Mutations in a minibinder against a bacterial HTH-like domain-containing protein

The binder covered a surface of helices and loops on its target, a bacterial HTH-like domain-containing protein, where isoleucine and leucine side chains lay among polar and charged groups. All structures and outcomes described here were computed predictions, and none was tested by experiment.

Target sequence: MNNQIFDAIREALANADESSWTQELHIQVIKYADSLADVTGKEFCEAVQIKDSYFAEFNKMKKIATRLIAAGLDVSRL

Starting binder sequence: SEEEELEEELEEAIEEFEEVLKRGPSPKELLKKKSKILEIILEALDEGMPGSPNVQKLLELFEEFAEALREKKKKS

Co-folded model of the target and the binder:
């Protein structure tokens, strides 16, 4: 189940411009935040094949996703 | 007031982003503007304005830029 999500995130990051790569990572975490609720930052970084140091941004963006969804963001359109 | 200033900034940004969409932006421009829209939304939420109609418009624009970018990627 989570493999399809991680594959999609890896593809999105591979297509992102170098100058916007980090922001694309943030957007992808927001898009899939509900599905990633049980995933630790360490597991995420390993599955998406990015530096472990990104675990903090992953955790931050999951918290932000909760705020955005409460404000009305429709993640299905991302 | 601070809220009025922020609302004006949101309105100006919304108008700019809507204009960009009408021009048929390149994938690079879509990605850059999508990222900027997100930054503006987060700033407004930090100021305690999640219910603002302008924040709702920015959320919609963020979704539209993301959709447009995905459609362009299908051709590459």
């Amino acid at each position: 189940m989570n493999n399809q999500i991680f594959d999609a995130i890896r593809e999105a990051l591979a297509n992102a411009d170098e100058s916007s790569w980090t922001q694309e990572l943030h957007i992808q975490v927001i898009k899939y935040a509900d599905s990633l609720a049980d995933v630790t930052g360490k597991e995420f970084c390993e599955a998406v094949q990015i530096k472990d140091s990104y675990f903090a941004e992953f955790n931050k963006m999951k918290k932000i996703a909760t705020r955005l969804i409460a404000a009305g963001l429709d993640v299905s359109r991302l | 007031s601070e809220e009025e200033e922020l609302e004006e900034e949101l309105e100006e940004a919304i108008e700019e982003f809507e204009e960009v969409l009408k021009r048929g932006p390149s994938p690079k421009e879509l990605l850059k503007k999508k990222s900027k829209i997100l930054e503006i939304i987060l700033e407004a939420l930090d100021e305690g304005m999640p219910g603002s109609p302008n924040v709702q418009k920015l959320l919609e624009l963020f979704e539209e830029f993301a959709e447009a970018l995905r459609e362009k990627k299908k051709k590459s």

The 76-residue binder met the target through helix 2, which carried the contacts from Leu31 to Asp46, and helix 3, which carried those from Gln56 to Arg70. Each mutant was made from and compared with the reference, the best design up to that point. Residues belong to the binder unless assigned to the target.

1. The Glu60 to Trp mutant paralleled the reference in predicted binding. Both side chains at this helix 3 position only grazed target Arg77, so the large ring apparently found little to engage. Glu64 gained a salt bridge to that arginine, while Arg70 stopped packing against target Leu78. The mutation was not retained.

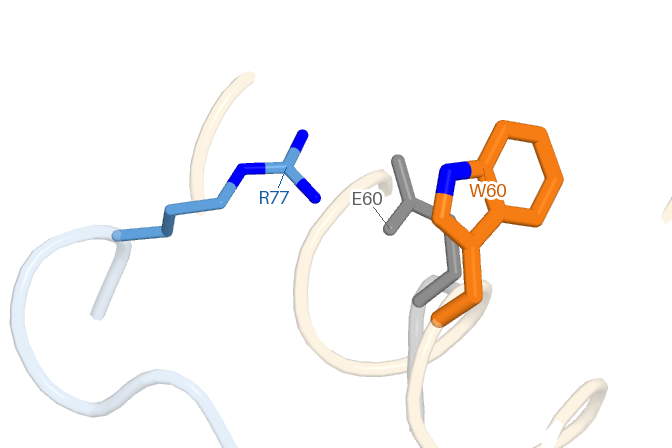
Glu60 to Trp beside target Arg77, with the old side chain gray, the new one orange and the target blue. Throughout, dashed lines are the polar contacts of just the one model drawn; the description keeps to bonds found in a majority of the models.

2. Glu63 to Trp was predicted to bind far worse than the reference. From helix 3, the glutamate had rested against target Leu73, Asp74 and Arg77, hydrogen bonding to the aspartate's backbone and pairing with the arginine. The mutant could not be placed reliably and was discarded; tryptophan may have been too bulky for this loop.

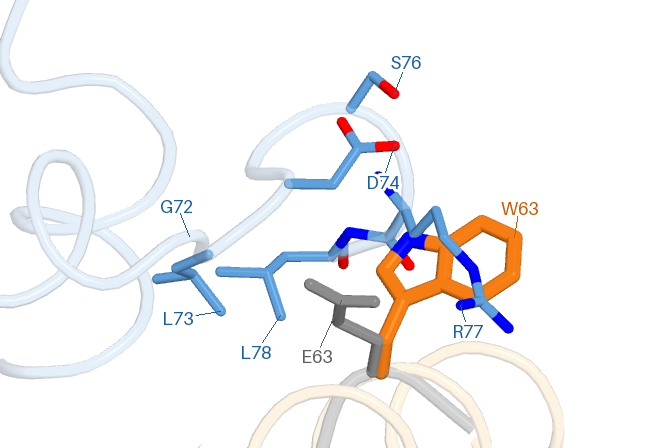
Glu63 to Trp, laid onto the earlier design's pose, with target Leu73, Asp74 and Arg77.

3. With Asp46 to Trp, predicted affinity went down. This helix 2 aspartate had formed a salt bridge with target Arg67, which a neutral ring cannot replace. That loss was a plausible cause, although the mutant's placement was uncertain. Asp46 stayed.

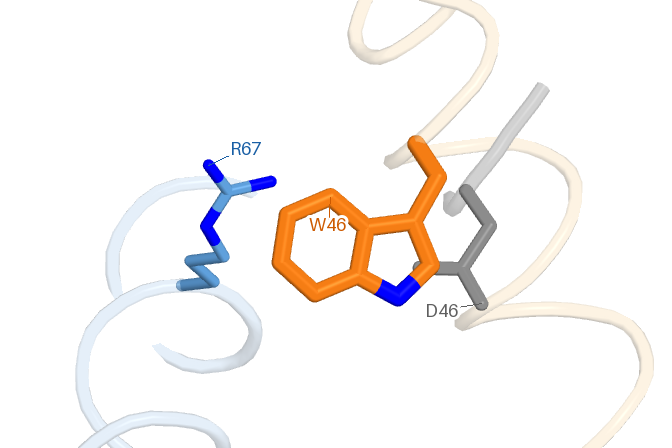
Asp46 to Trp beside target Arg67.

4. Leu31 to Tyr greatly helped predicted binding. On helix 2, leucine had contacted only target Ser20, whereas tyrosine also reached target Gln23, Glu24 and Ile27 and hydrogen bonded to the glutamate. A broad ring with a polar tip seemed to suit this mixed surface, outweighing some packing lost by Ser35, Leu38 and Phe62. This mutant became the reference.

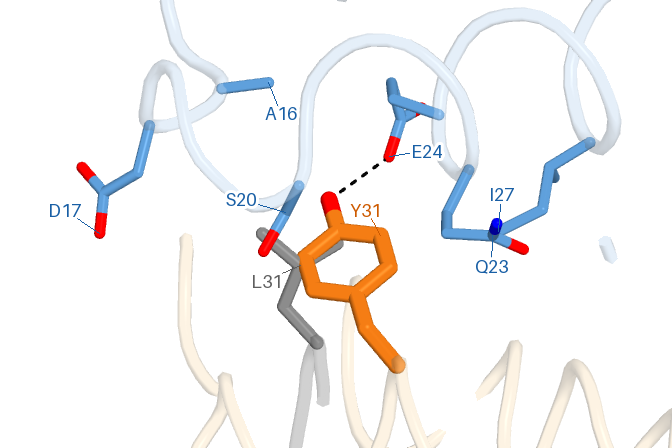
Leu31 to Tyr among target Ser20, Gln23, Glu24 and Ile27.

5. The mutant combining Leu45 to Phe and Glu64 to Arg underperformed the reference in predicted binding. On helix 2, phenylalanine kept leucine's contacts with target Arg67 and Ala71 and added target Leu68. On helix 3, position 64 still only brushed target Arg77, but now shared its charge. Neither mutation could be blamed alone, and both were dropped.

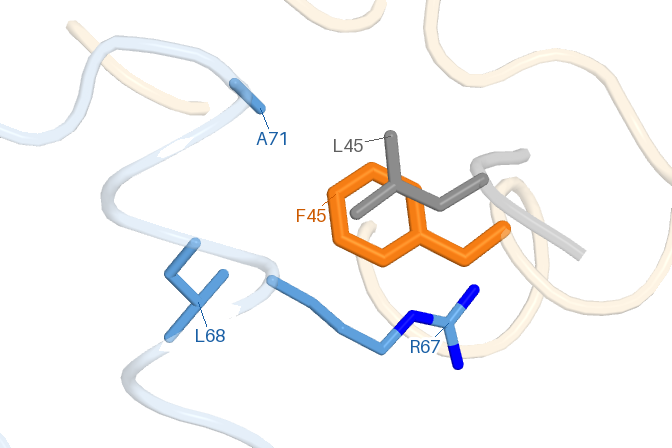
Leu45 to Phe with target Arg67, Leu68 and Ala71.

6. Leu42 to Ile with Glu63 to Trp was expected to bind far worse than the reference. Leu42, on helix 2, had touched target Ile64, but no dependable arrangement emerged for the mutant. Trp63 had already been very damaging alone, so the isoleucine's effect remained unknown. Neither was kept.

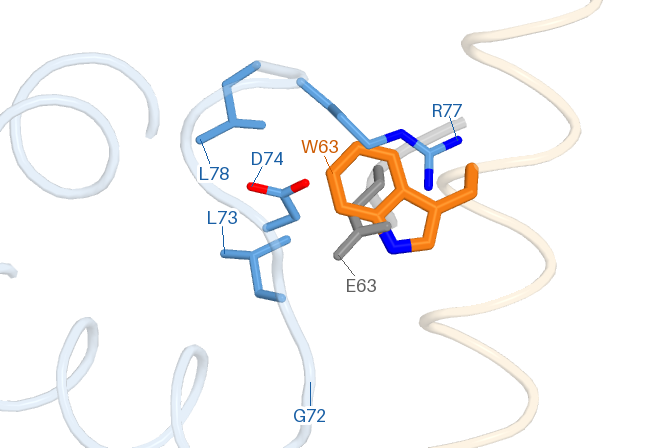
Glu63 to Trp with target Leu73, Asp74, Arg77 and Leu78.

7. For Leu42 to Gly, predicted affinity fell. Removing the side chain ended its packing against target Ile64 and left only a marginal contact with target Arg67. Leu38 also lost target Leu68. New contacts from Lys34 and Leu59 apparently did not compensate, and glycine may also have loosened the helix. Leu42 stayed.

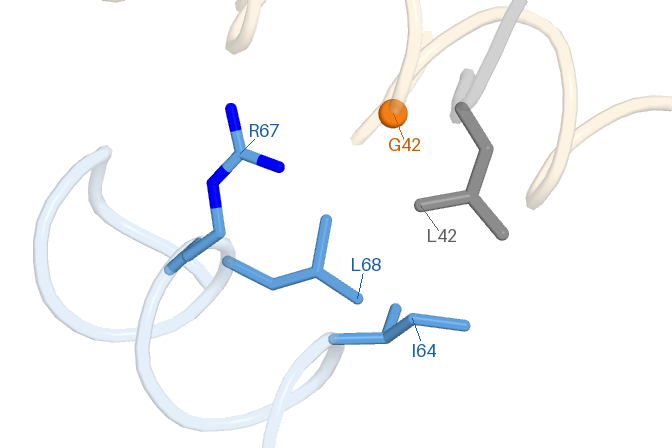
Leu42 to Gly near target Ile64, Arg67 and Leu68.

8. Tyr31 to Leu together with Lys73 to Arg hurt predicted binding. Position 31 lost its contact with target Ile27 and its hydrogen bond to target Glu24, while either residue at position 73, on helix 3, formed a salt bridge with that glutamate. Given mutant 4, losing the tyrosine was the likelier cause. The reference was unchanged.

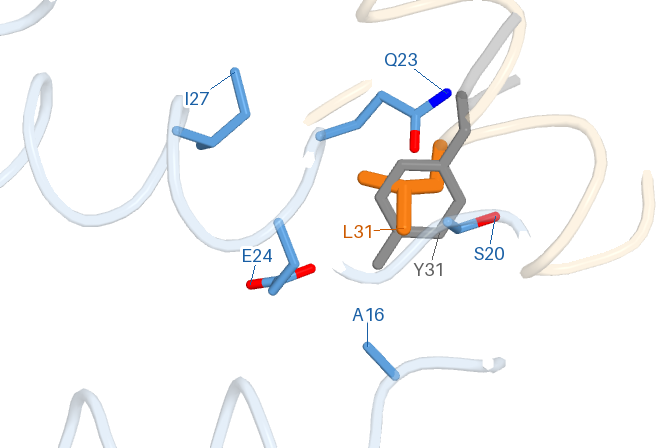
Tyr31 to Leu among target Ser20, Gln23, Glu24 and Ile27.

9. The Phe62 to Ile mutant fell far short of the reference in modelled binding. The helix 3 ring had lain against target Leu73 and Leu78, whereas isoleucine scarcely reached target Ile27 and Leu73. Tyr31 and Leu38 also lost contacts, despite some gains along helix 2. The shorter, branched side chain probably filled this hydrophobic region poorly, and Phe62 was retained.

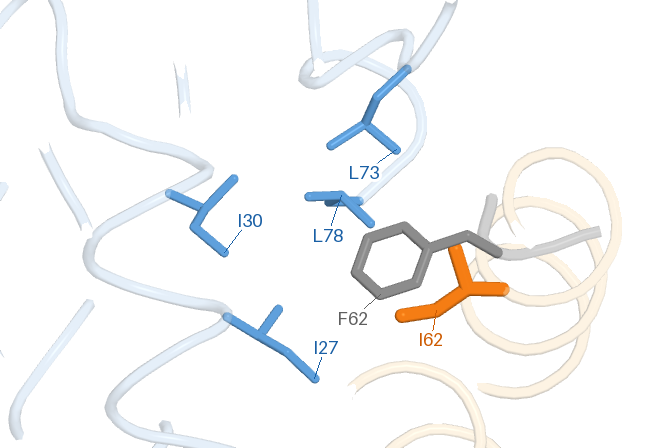
Phe62 to Ile with target Ile27, Ile30, Leu73 and Leu78.

10. Lys28 to His with Asp46 to Gln was predicted to bind far worse than the reference. Position 28, on helix 2, hardly met the target in either form. Gln46 made no lasting contact in place of the salt bridge to target Arg67. As in mutant 3, the missing charge was a plausible cause, though it was not isolated here. Both mutations were discarded.

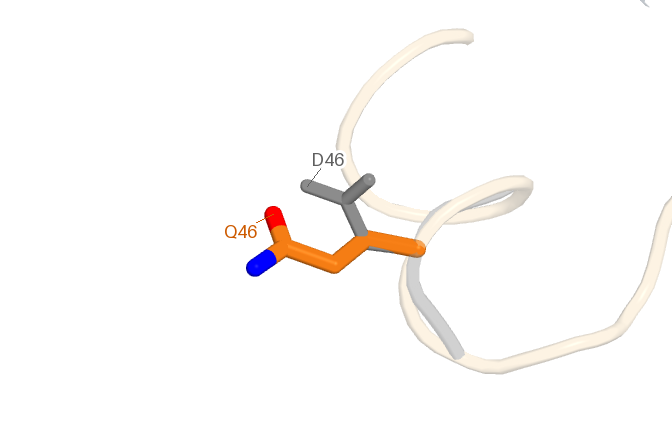
Asp46 to Gln, with the old binder laid onto the new pose and no target residue near enough to draw.

11. With Ser35 to Glu, predicted affinity went up. This helix 2 serine had hydrogen bonded to target Gln23; glutamate lay against that residue and hydrogen bonded to target His26, while Phe62 gained contact with target Ile30. The longer reach may have helped, and the mutant became the reference.

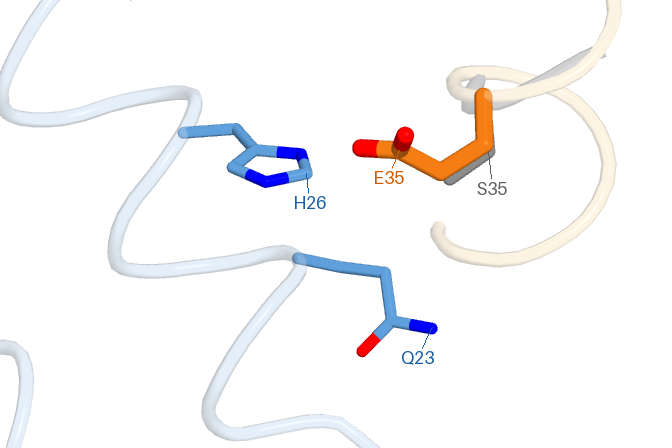
Ser35 to Glu beside target Gln23 and His26.

12. Leu59 to Tyr with Glu63 to Ala greatly hurt predicted binding. On helix 3, tyrosine preserved leucine's contacts with target Ala71, Gly72 and Leu73. Alanine kept only packing against target Arg77, losing the salt bridge and backbone hydrogen bond. The contacts pointed toward position 63, but a cost from the larger tyrosine could not be excluded. Neither was kept.

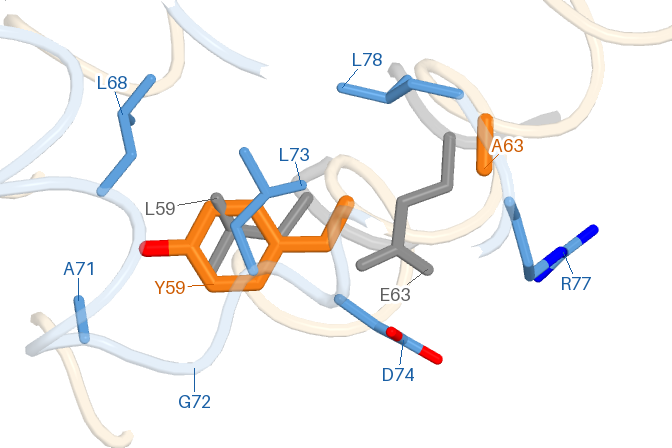
Leu59 to Tyr and Glu63 to Ala with target Ala71, Gly72, Leu73, Asp74 and Arg77.

13. The Glu67 to Asp mutant underperformed the reference in predicted binding. The helix 3 glutamate had both packed against and formed a salt bridge with target Arg77, which aspartate only skimmed. The charge was unchanged, so side-chain length probably mattered. Glu67 stayed.

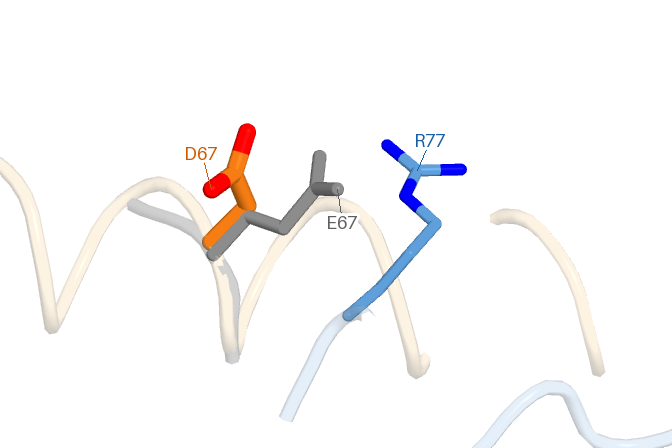
Glu67 to Asp beside target Arg77.

14. Ala66 to Leu was expected to bind far worse than the reference. On helix 3, leucine kept the contact with target Leu78 and added target Ile27. However, Tyr31 stopped packing against target Glu24, and Glu35 lost its bond to target His26. The added bulk may have disturbed the fit of helix 2, and the mutation was dropped.

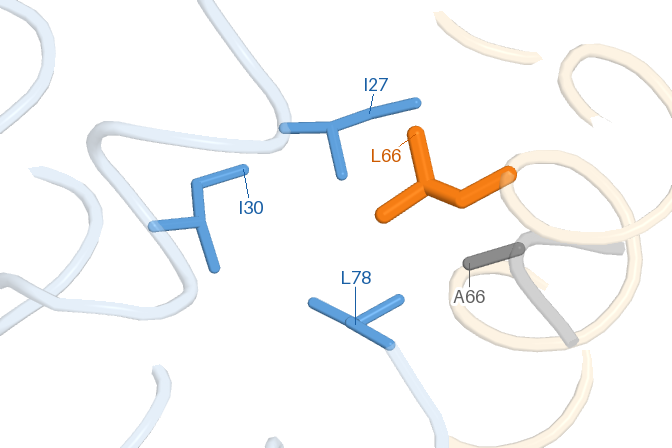
Ala66 to Leu with target Ile27, Ile30 and Leu78.

15. For Leu45 to Asp, predicted affinity stayed about level. Aspartate gave up contact with target Ala71 but remained against target Arg67 and formed a salt bridge with it; Leu42 also engaged that arginine. Charge pairing seemed to offset the lost hydrophobic contact. The reference kept Leu45.

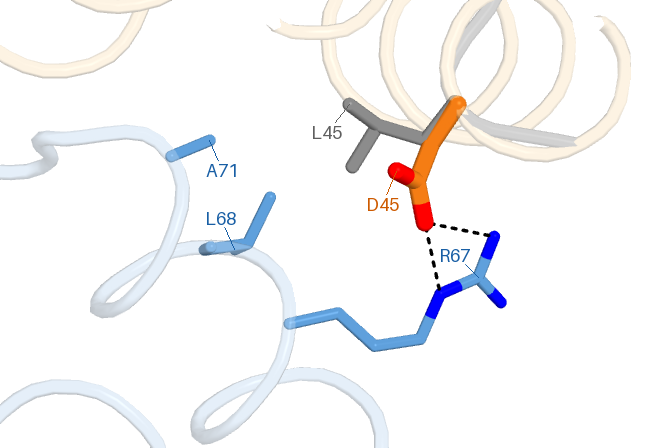
Leu45 to Asp with target Arg67, Leu68 and Ala71.

16. Arg70 to Phe hurt predicted binding. The helix 3 arginine had leaned on target Leu78, whereas phenylalanine found no stable partner. A long, flexible, polar side chain probably suited the end of the target chain better than a rigid ring. Arg70 was retained.

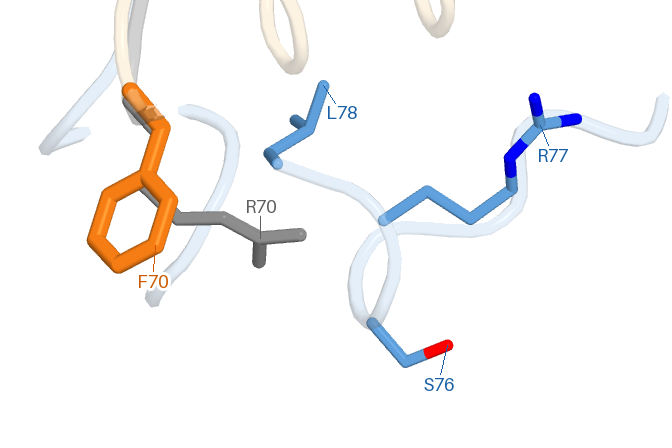
Arg70 to Phe near target Ser76, Arg77 and Leu78.

17. The mutant combining Glu63 to Ile and Lys73 to Arg trailed the reference by a wide margin in predicted binding. Isoleucine touched target Leu73, Arg77 and Leu78 without glutamate's polar bonds, and Ala66 and Glu67 lost packing. Arg73 kept the salt bridge to target Glu24 and added contact with target Asn15. Position 63 seemed the likelier cause, though this was unproven, and both mutations were dropped.

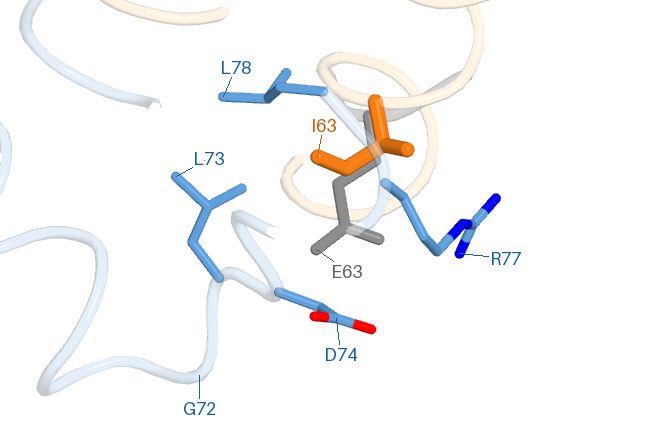
Glu63 to Ile with target Leu73, Asp74, Arg77 and Leu78.

18. Lys34 to Met with Ala66 to Ser was predicted to bind better than the reference. On helix 2, methionine contacted target Ile27 as lysine had. Serine stayed against target Leu78 and added a hydrogen bond to its backbone with little extra bulk. Arg70 gained a salt bridge to target Glu24 and Lys73 a hydrogen bond to the backbone of target Asn15, although Glu35 and Phe62 lost contacts. The two contributions could not be separated, and both mutations entered the reference.

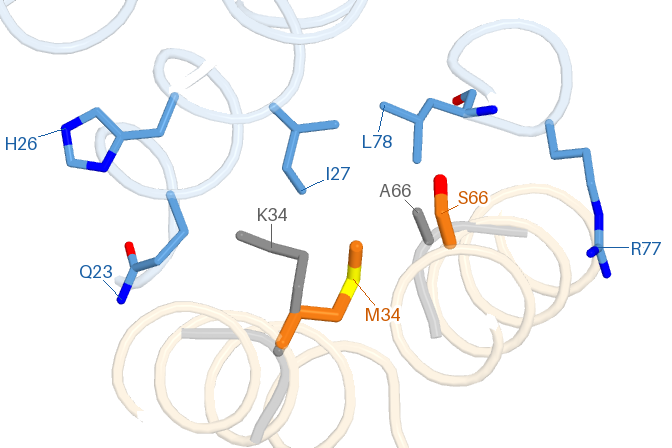
Lys34 to Met and Ala66 to Ser with target Gln23, His26, Ile27, Arg77 and Leu78.

19. With Glu43 to Lys and Glu63 to Val, predicted affinity was essentially flat. Position 43, on helix 2, made no persistent contact in either form. Valine kept only packing against target Arg77. The contacts did not explain why losing Glu63 was tolerated here; the newer reference or Lys43 may have compensated. Neither mutation was adopted.

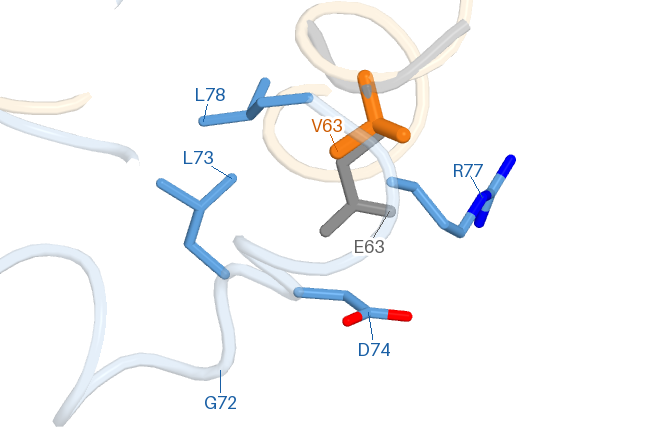
Glu63 to Val with target Leu73, Asp74 and Arg77.

The best design overall was mutant 18, which carried Leu31 to Tyr, Lys34 to Met, Ser35 to Glu and Ala66 to Ser. It was predicted to bind far better than the starting design, and its interface was modelled with confidence.

Final binder sequence: SEEEELEEELEEAIEEFEEVLKRGPSPKELYKKMEKILEIILEALDEGMPGSPNVQKLLELFEEFSEALREKKKKS

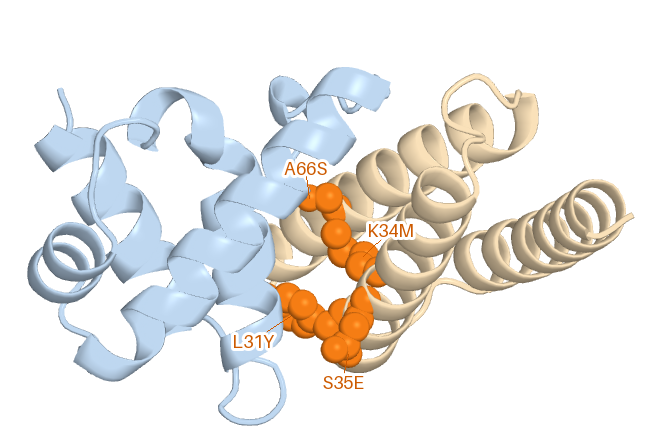
The final complex, with the target pale blue, the binder pale orange and the side chains that differ from the start as orange spheres.

Overall, the predictions favored a hydrophobic center bordered by polar contacts. On helix 2, they favored tyrosine at 31 against target Gln23, Glu24 and Ile27, leucine at 42 against target Ile64, and aspartate at 46 opposite target Arg67. Glutamate was preferred at 35, although its bond to target His26 did not persist, and position 45 accepted leucine or aspartate. Met34, Leu38 and, on helix 3, Leu59 supplied further packing, but their effects were never isolated.

On helix 3, the predictions favored phenylalanine at 62, a small residue at 66 and arginine at 70 around target Leu78, with glutamates at 63 and 67 reaching target Arg77. Replacing Glu63 was tolerated only as valine alongside Lys43. They disfavored bulky hydrophobic residues at 46, 63, 66 and 70, and shortened side chains at 42, 62 and 67.